# Substitutions in a minibinder against an FeS cluster biogenesis domain-containing protein

Target, from Fundicoccus ignavus: MMELTFTEAAVSALSERHAVNQLSLFYDAGTEVCACANSGVFRLIANDNNDPYDTIIDTNLGQVKAQGWAMIYLDAHNVIDYSSDRHSFVLKSERGFLNLNLSLKVLPNETVASK

Starting binder, 81 residues: SPMVDWLADVIRKLREYVENLKASNASRRRKEELKRFLDKVIIDLRNMLDVPEKDPSVRRRVRRLKRRLDEIEKILEEVVN

In silico complex, binder last:
Amino acid sequence: MMELTFTEAAVSALSERHAVNQLSLFYDAGTEVCACANSGVFRLIANDNNDPYDTIIDTNLGQVKAQGWAMIYLDAHNVIDYSSDRHSFVLKSERGFLNLNLSLKVLPNETVASK
Amino acid sequence: SPMVDWLADVIRKLREYVENLKASNASRRRKEELKRFLDKVIIDLRNMLDVPEKDPSVRRRVRRLKRRLDEIEKILEEVVN
């Protein structure tokens, strides 16, 4: 099965943003409003209590929710890194970069617990 | 071409997913919902393949991948029947 790992830099960047809980890897396919092709993109969502997900990925940060059909865009070994130079998360794999600007959305939640 | 290699792998996995969906016992409503997303995926993959390429061998691979997308689209139409 496919693997997903966060680098130390990514873990640190998520921790600084209080975004290490209830993580989802969401593929945003866009809307059907326009016939022009808007390529979908992966996003990270923290504090995600919504339930469009039917798949769980085990990672070094625990379970990450995902959409099963969107896993076709990933490879066998996927890595989420953080680039301080670009100020963005990066999704990459053994084949190269999959998304150089992986956005993070932190939903409102009381998951910021310093205890 | 690393991009074409990646697209070939995505298209292979897409075919597997669509064939499994067709064979699954998922409800018609669920199959129709997934088809809406997968139709968008096919459009996106066609657009990624529709980029000018100067290498003739890469162009031949791209034509082959476009034919595979046509085949997948036919299978996907059968999913909801």

The site comprised the target's helical residues G68, W69, I72 and Y73, strand residue D54, and loop residues including A29, S39, L74, D75, R95 and L98. The binder faced it with its first two helices. All structures and binding outcomes described here were computed, not measured.

## Step 1. D9Q/I43Y

In the starting design, the first running best, binder D9 on helix 1 lay near the like charge of target D75, while I43 on helix 2 had no lasting target contact. With both replaced, predicted affinity was lower. Neither Q9 nor Y43 engaged the target consistently. Removing an apparent repulsion was not enough, and the contacts did not explain the loss. The pair was discarded.

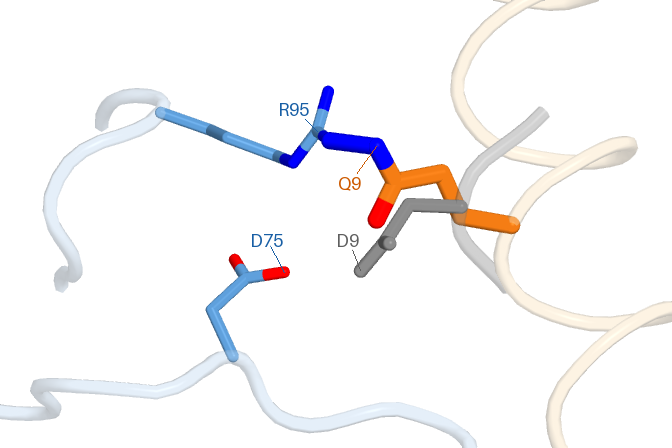
D9Q with target D75 and R95; in the close-ups, the old side chain is gray, the new one orange and the target's residues blue. Each close-up shows one of several predicted models, with close polar atoms joined by dashes; the text follows the consensus of the predictions, so the two can differ.

## Step 2. K13R/I43L

Binder K13, on helix 1, rested against target I72 and hydrogen-bonded to the backbone of I72 and L74; I43 made no regular contact. By the model, the variant was about as likely to bind as the running best. R13 preserved the lysine's interactions and added a salt bridge to target D75, which was no longer close to binder D9. L43 stayed uninvolved. Either basic side chain appeared able to donate to the backbone carbonyls, but the starting design was retained.

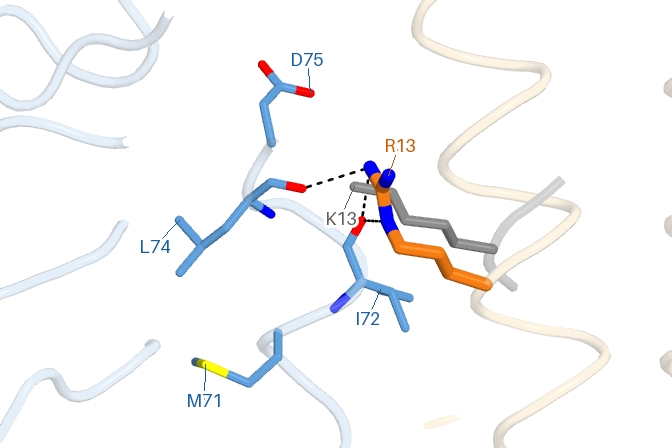
K13R beside target M71, I72, L74 and D75.

## Step 3. W6R

Binder W6, early in helix 1, lay against target Y73 and R95. Arginine here lowered predicted affinity and was not kept. R6 formed a hydrogen bond to the target's Y73 backbone and a salt bridge with D75, but brought positive charge close to R95. Binder K13 also lost its bond to the I72 backbone. These costs, with the loss of aromatic packing, probably outweighed the new polar contacts.

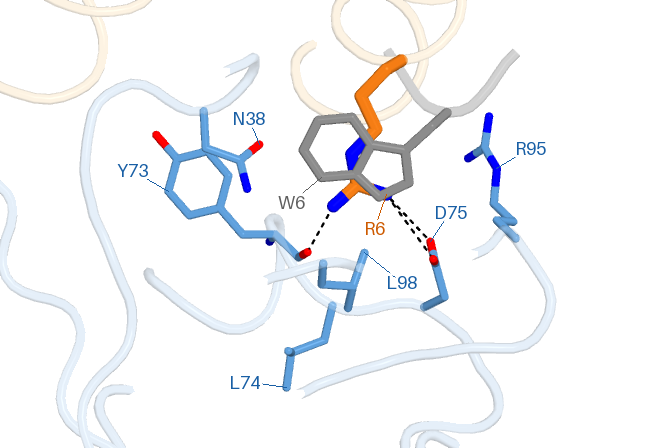
W6R among target Y73, D75, R95 and L98.

## Step 4. F37M

On helix 2, binder F37 leaned against target W69. The methionine variant was more likely to bind, by the model, and became the running best. M37 touched the same tryptophan, so no new partner accounted for the gain. A flexible side chain may have fitted against the indole more easily than a rigid phenyl ring.

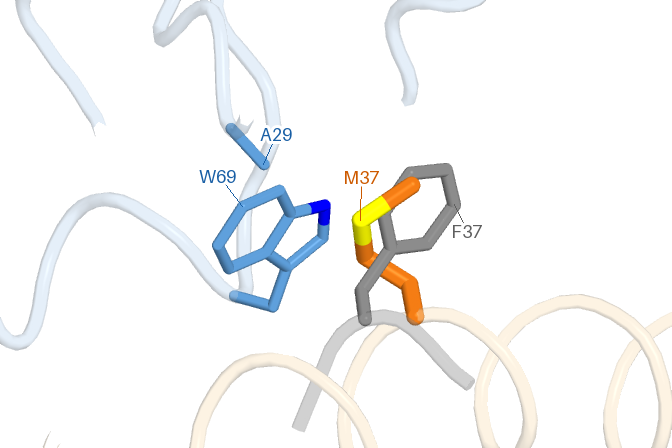
F37M with target A29 and W69.

## Step 5. W6Y

Binder W6, whose partners had been target Y73 and R95, was changed to tyrosine. Predicted affinity rose, and Y6 joined M37 in the running best. The new ring contacted target Y73 and L98, and the residue hydrogen-bonded to the Y73 backbone. Tyrosine plausibly suited this spot because it combined aromatic packing with a hydrogen bond, without placing a positive charge beside R95.

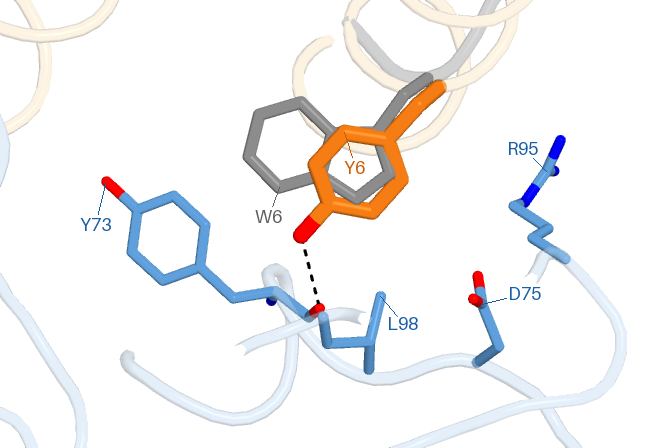
W6Y with target Y73, D75, R95 and L98.

## Step 6. Y17W/N47Y

Binder Y17, on helix 1, sat against target G68 and W69, and N47, on helix 2, only grazed target A37. The double substitution was much less likely to bind, by the model, and was dropped. W17 kept both partners and added a hydrogen bond to the G68 backbone, while Y47 settled against A37. The contacts therefore gave no explanation. One of the larger rings may have fitted poorly, but their effects could not be separated.

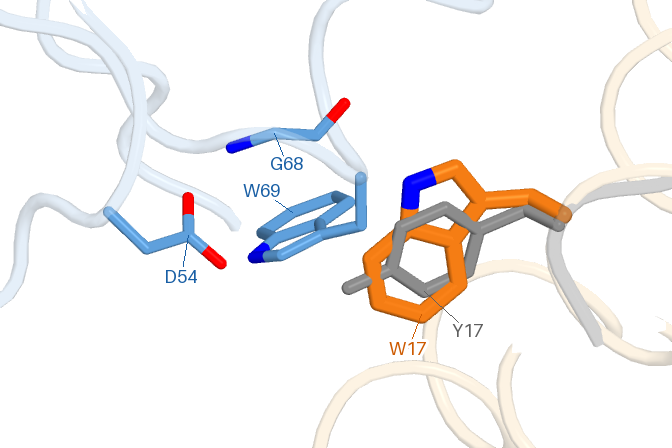
Y17W near target D54, G68 and W69.

## Step 7. Y6F/Y17E

Binder Y6 had contacted target Y73 and L98 and bonded to the Y73 backbone; Y17 had covered G68 and W69. Replacing both gave a far lower predicted affinity, and neither change was kept. The binder could not be placed reliably, so no new contacts could be assigned. Losing the hydroxyl at position 6, exchanging a ring for a carboxylate at position 17, or both could have been responsible.

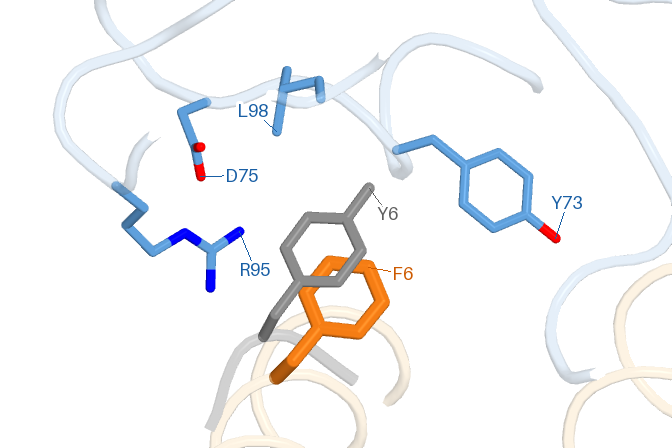
Y6F with target Y73, D75, R95 and L98.

## Step 8. Y6M

Methionine replaced binder Y6, removing the ring that met target Y73 and L98 and the group that bonded to the Y73 backbone. The model rated this design less likely to bind, so tyrosine stayed. M6 touched only target R95, and binder K13 lost its hydrogen bond to the I72 backbone. As with W6R, a non-aromatic residue here seemed to disturb another contact along helix 1.

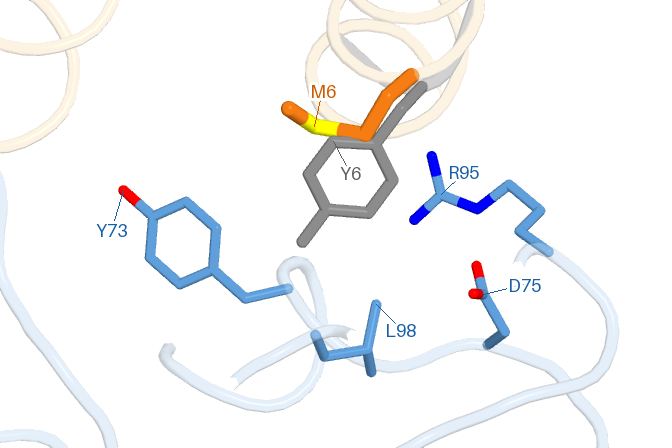
Y6M with target Y73, D75, R95 and L98.

## Step 9. M37H/V41A

Binder M37 and V41, one turn apart on helix 2, both pressed against target W69. Predicted affinity was higher with the two substitutions, and both entered the running best. H37 maintained contact with W69, whereas A41 only brushed W69 and Y73; binder Y6 no longer reached target L98. Less bulk might have let helix 2 settle more comfortably around the tryptophan, but the contacts showed no clear gain and neither substitution could be credited alone.

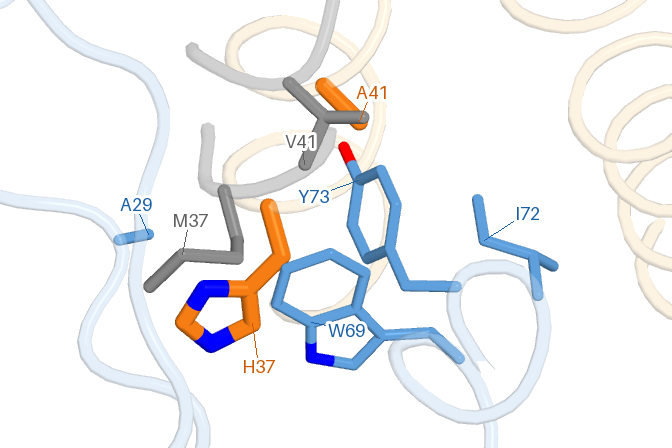
M37H/V41A with target A29, W69, I72 and Y73.

## Step 10. V10T/Y17F

On helix 1, binder V10 nestled against target I72 and Y73, and Y17 against G68 and W69. This pair reduced predicted affinity and was set aside. T10 and F17 kept those partners, although binder D44 lost contact with target S39. Threonine may have been too polar for its hydrophobic neighbours, or the hydroxyl of Y17 may have mattered in a way the contacts did not reveal.

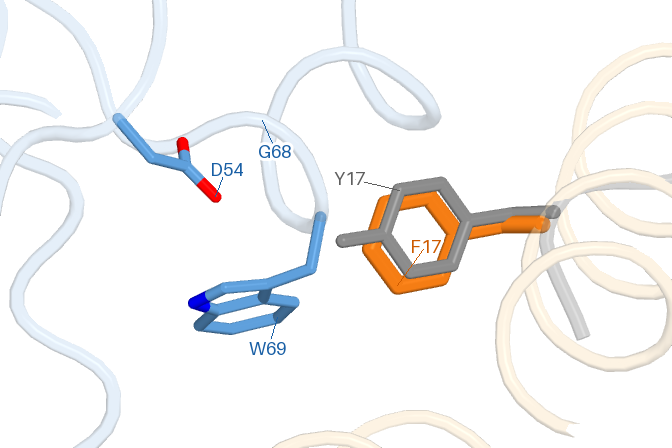
Y17F near target D54, G68 and W69.

## Step 11. L14S/A41G

Binder L14, on helix 1, lay against target I72, while A41 was in marginal contact with W69 and Y73. By the model, the variant was far less likely to bind, and it was not carried forward. S14 scarcely reached I72, G41 only skimmed Y73, and binder L38 lost its contact with target W69. The hydrophobic face had probably been stripped too far, and glycine may also have destabilised helix 2.

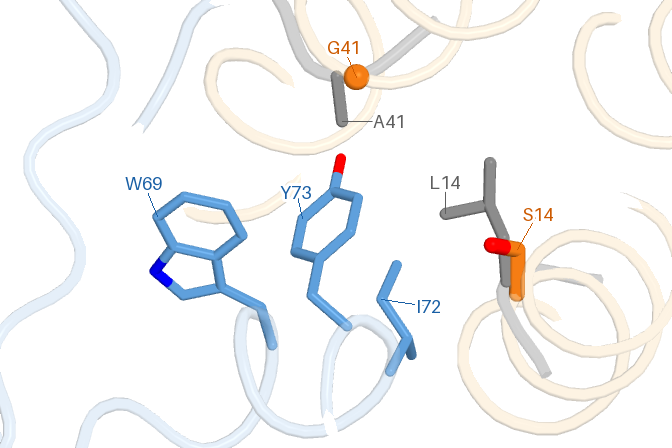
L14S/A41G with target W69, I72 and Y73.

## Step 12. K13E

This substitution reversed the charge of binder K13, which had lain against target I72 and bonded to the I72 and L74 backbone. Predicted affinity fell sharply, so lysine was retained. E13 had no persistent contact, and the binder shifted. Its Y6 left target Y73 and R95 for A76, its Y17 gained packing and a hydrogen bond with D54, and its D9 moved away from D75. A carboxylate cannot donate hydrogen bonds to carbonyls and could be repelled by D75, which would explain why arginine was tolerated here and glutamate was not.

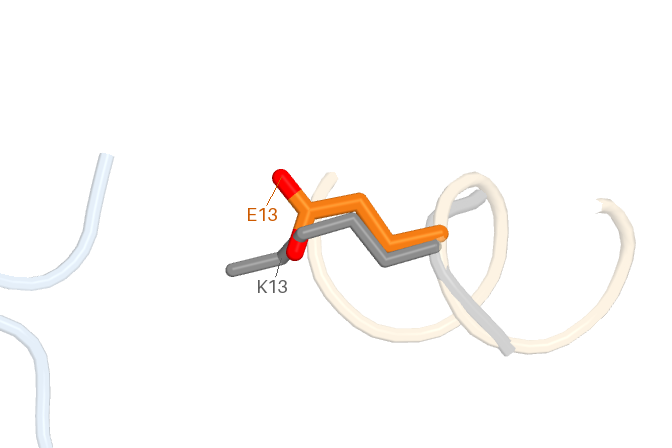
K13E, with the old binder superimposed on the new pose and no target residue near enough to be drawn.

## Step 13. Y17R

Binder Y17, the ring against target G68 and W69, was replaced on its own by arginine. The result was much less likely to bind, by the model, and was discarded. No dependable binding arrangement emerged. Position 17 apparently needed a flat, uncharged surface against this part of the target, consistent with the similar outcome of Y6F/Y17E.

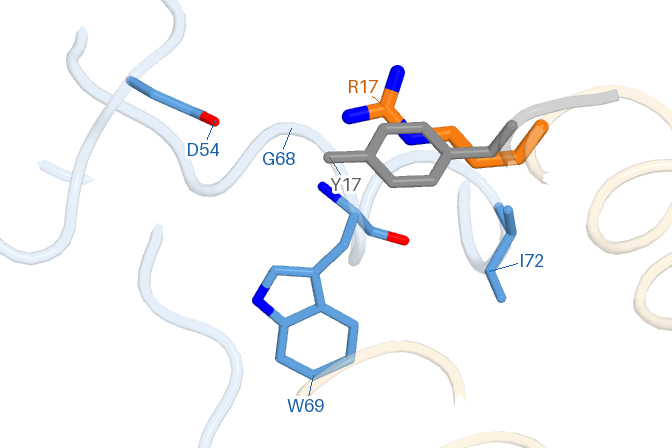
Y17R with target D54, G68, W69 and I72.

## Step 14. Y6E/R30K

In the running best, binder Y6 bonded to the target's Y73 backbone and touched R95, while R30, on helix 2, lay against D54 in a salt bridge. The two changes lowered predicted affinity and were not adopted. E6 still touched R95 but lacked the backbone bond, and K30 made only faint contact with D54. Either loss could have contributed; lysine's conserved charge did not preserve the salt bridge.

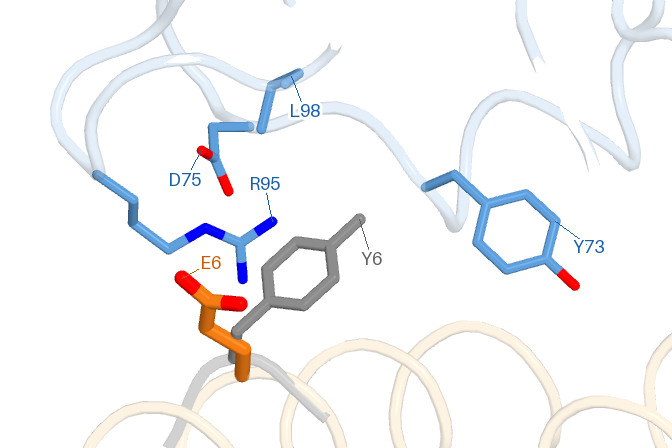
Y6E with target Y73, D75, R95 and L98.

## Step 15. N47K

Binder N47 was at this point just within reach of target A35. Lysine left predicted affinity essentially unchanged, and the running best stood. K47 glanced off target A37, and binder Y6 regained packing with target Y73. Position 47 seemed to lie at the rim, where a flexible polar side chain mattered little.

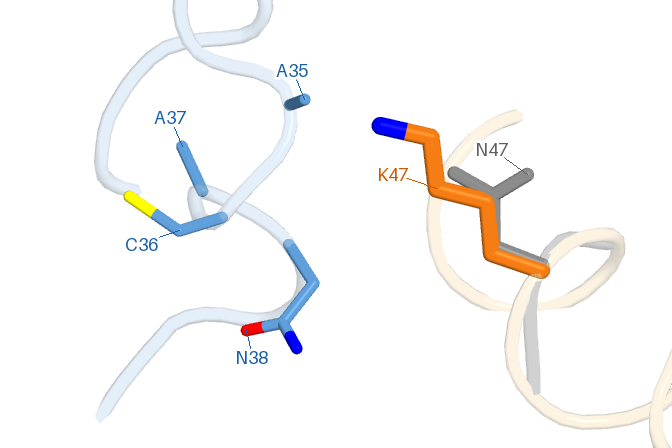
N47K beside target A35, C36, A37 and N38.

## Step 16. H37P

Binder H37, which rested against target W69, was exchanged for proline. The model found this variant about equally likely to bind, and histidine was kept. P37 also contacted W69, despite proline's tendency to disrupt helices. Together with F37M, this suggested that the position needed no aromatic ring.

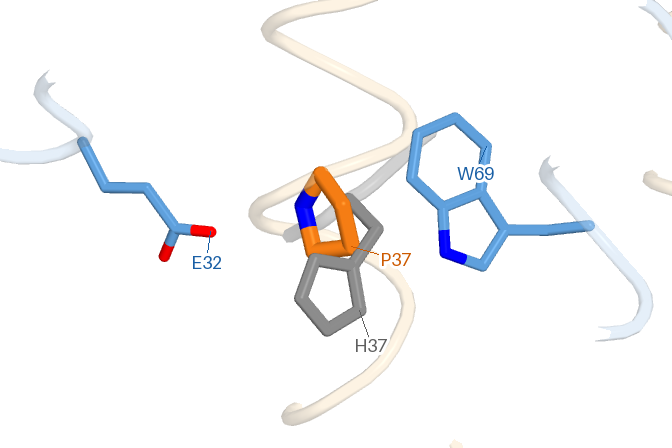
H37P with target E32 and W69.

## The final design and the target's preferences

The best design overall came from step 9 and differed from the start by W6Y/F37H/V41A. Its predicted affinity was far higher than the starting binder's, and its interface was modelled with confidence.

Final binder: SPMVDYLADVIRKLREYVENLKASNASRRRKEELKRHLDKAIIDLRNMLDVPEKDPSVRRRVRRLKRRLDEIEKILEEVVN

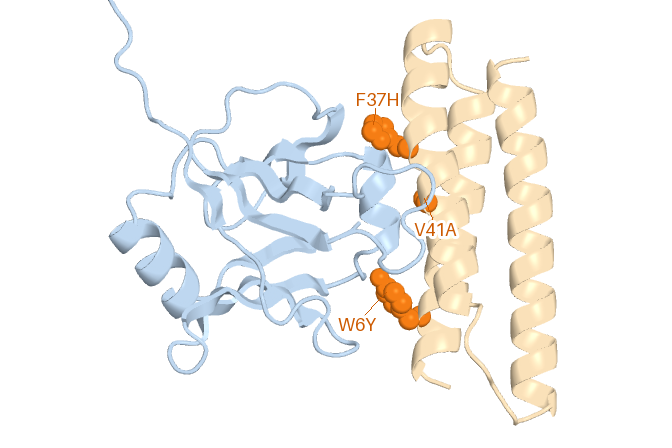
The whole final complex, with the target pale blue, the binder pale orange and side chains that differ from the start as orange spheres.

On binder helix 1, the predictions favored tyrosine at position 6, bonding to the target's Y73 backbone beside R95; lysine or arginine at 13, donating to the I72 and L74 backbone; and tyrosine at 17, against G68 and W69. Hydrophobic V10 and L14 covered target I72, although they were tested only in pairs with other changes. D9 formed a salt bridge with target R95 in the final model, despite its proximity to D75.

On helix 2, the favored design placed H37 and L38 against target W69, with a small alanine at 41, R30 paired with target D54, and D44 against target S39. Position 37 accepted varied side chains, and position 47 tolerated lysine.

The predictions disfavored a non-aromatic residue at binder position 6, an acid at 13, a charge at 17, and shrinking 14 and 41 together. Added salt bridges or hydrogen bonds did not by themselves ensure higher predicted affinity. The preferred binder fitted closely around target W69, I72 and Y73 while supplying donors to the neighbouring backbone.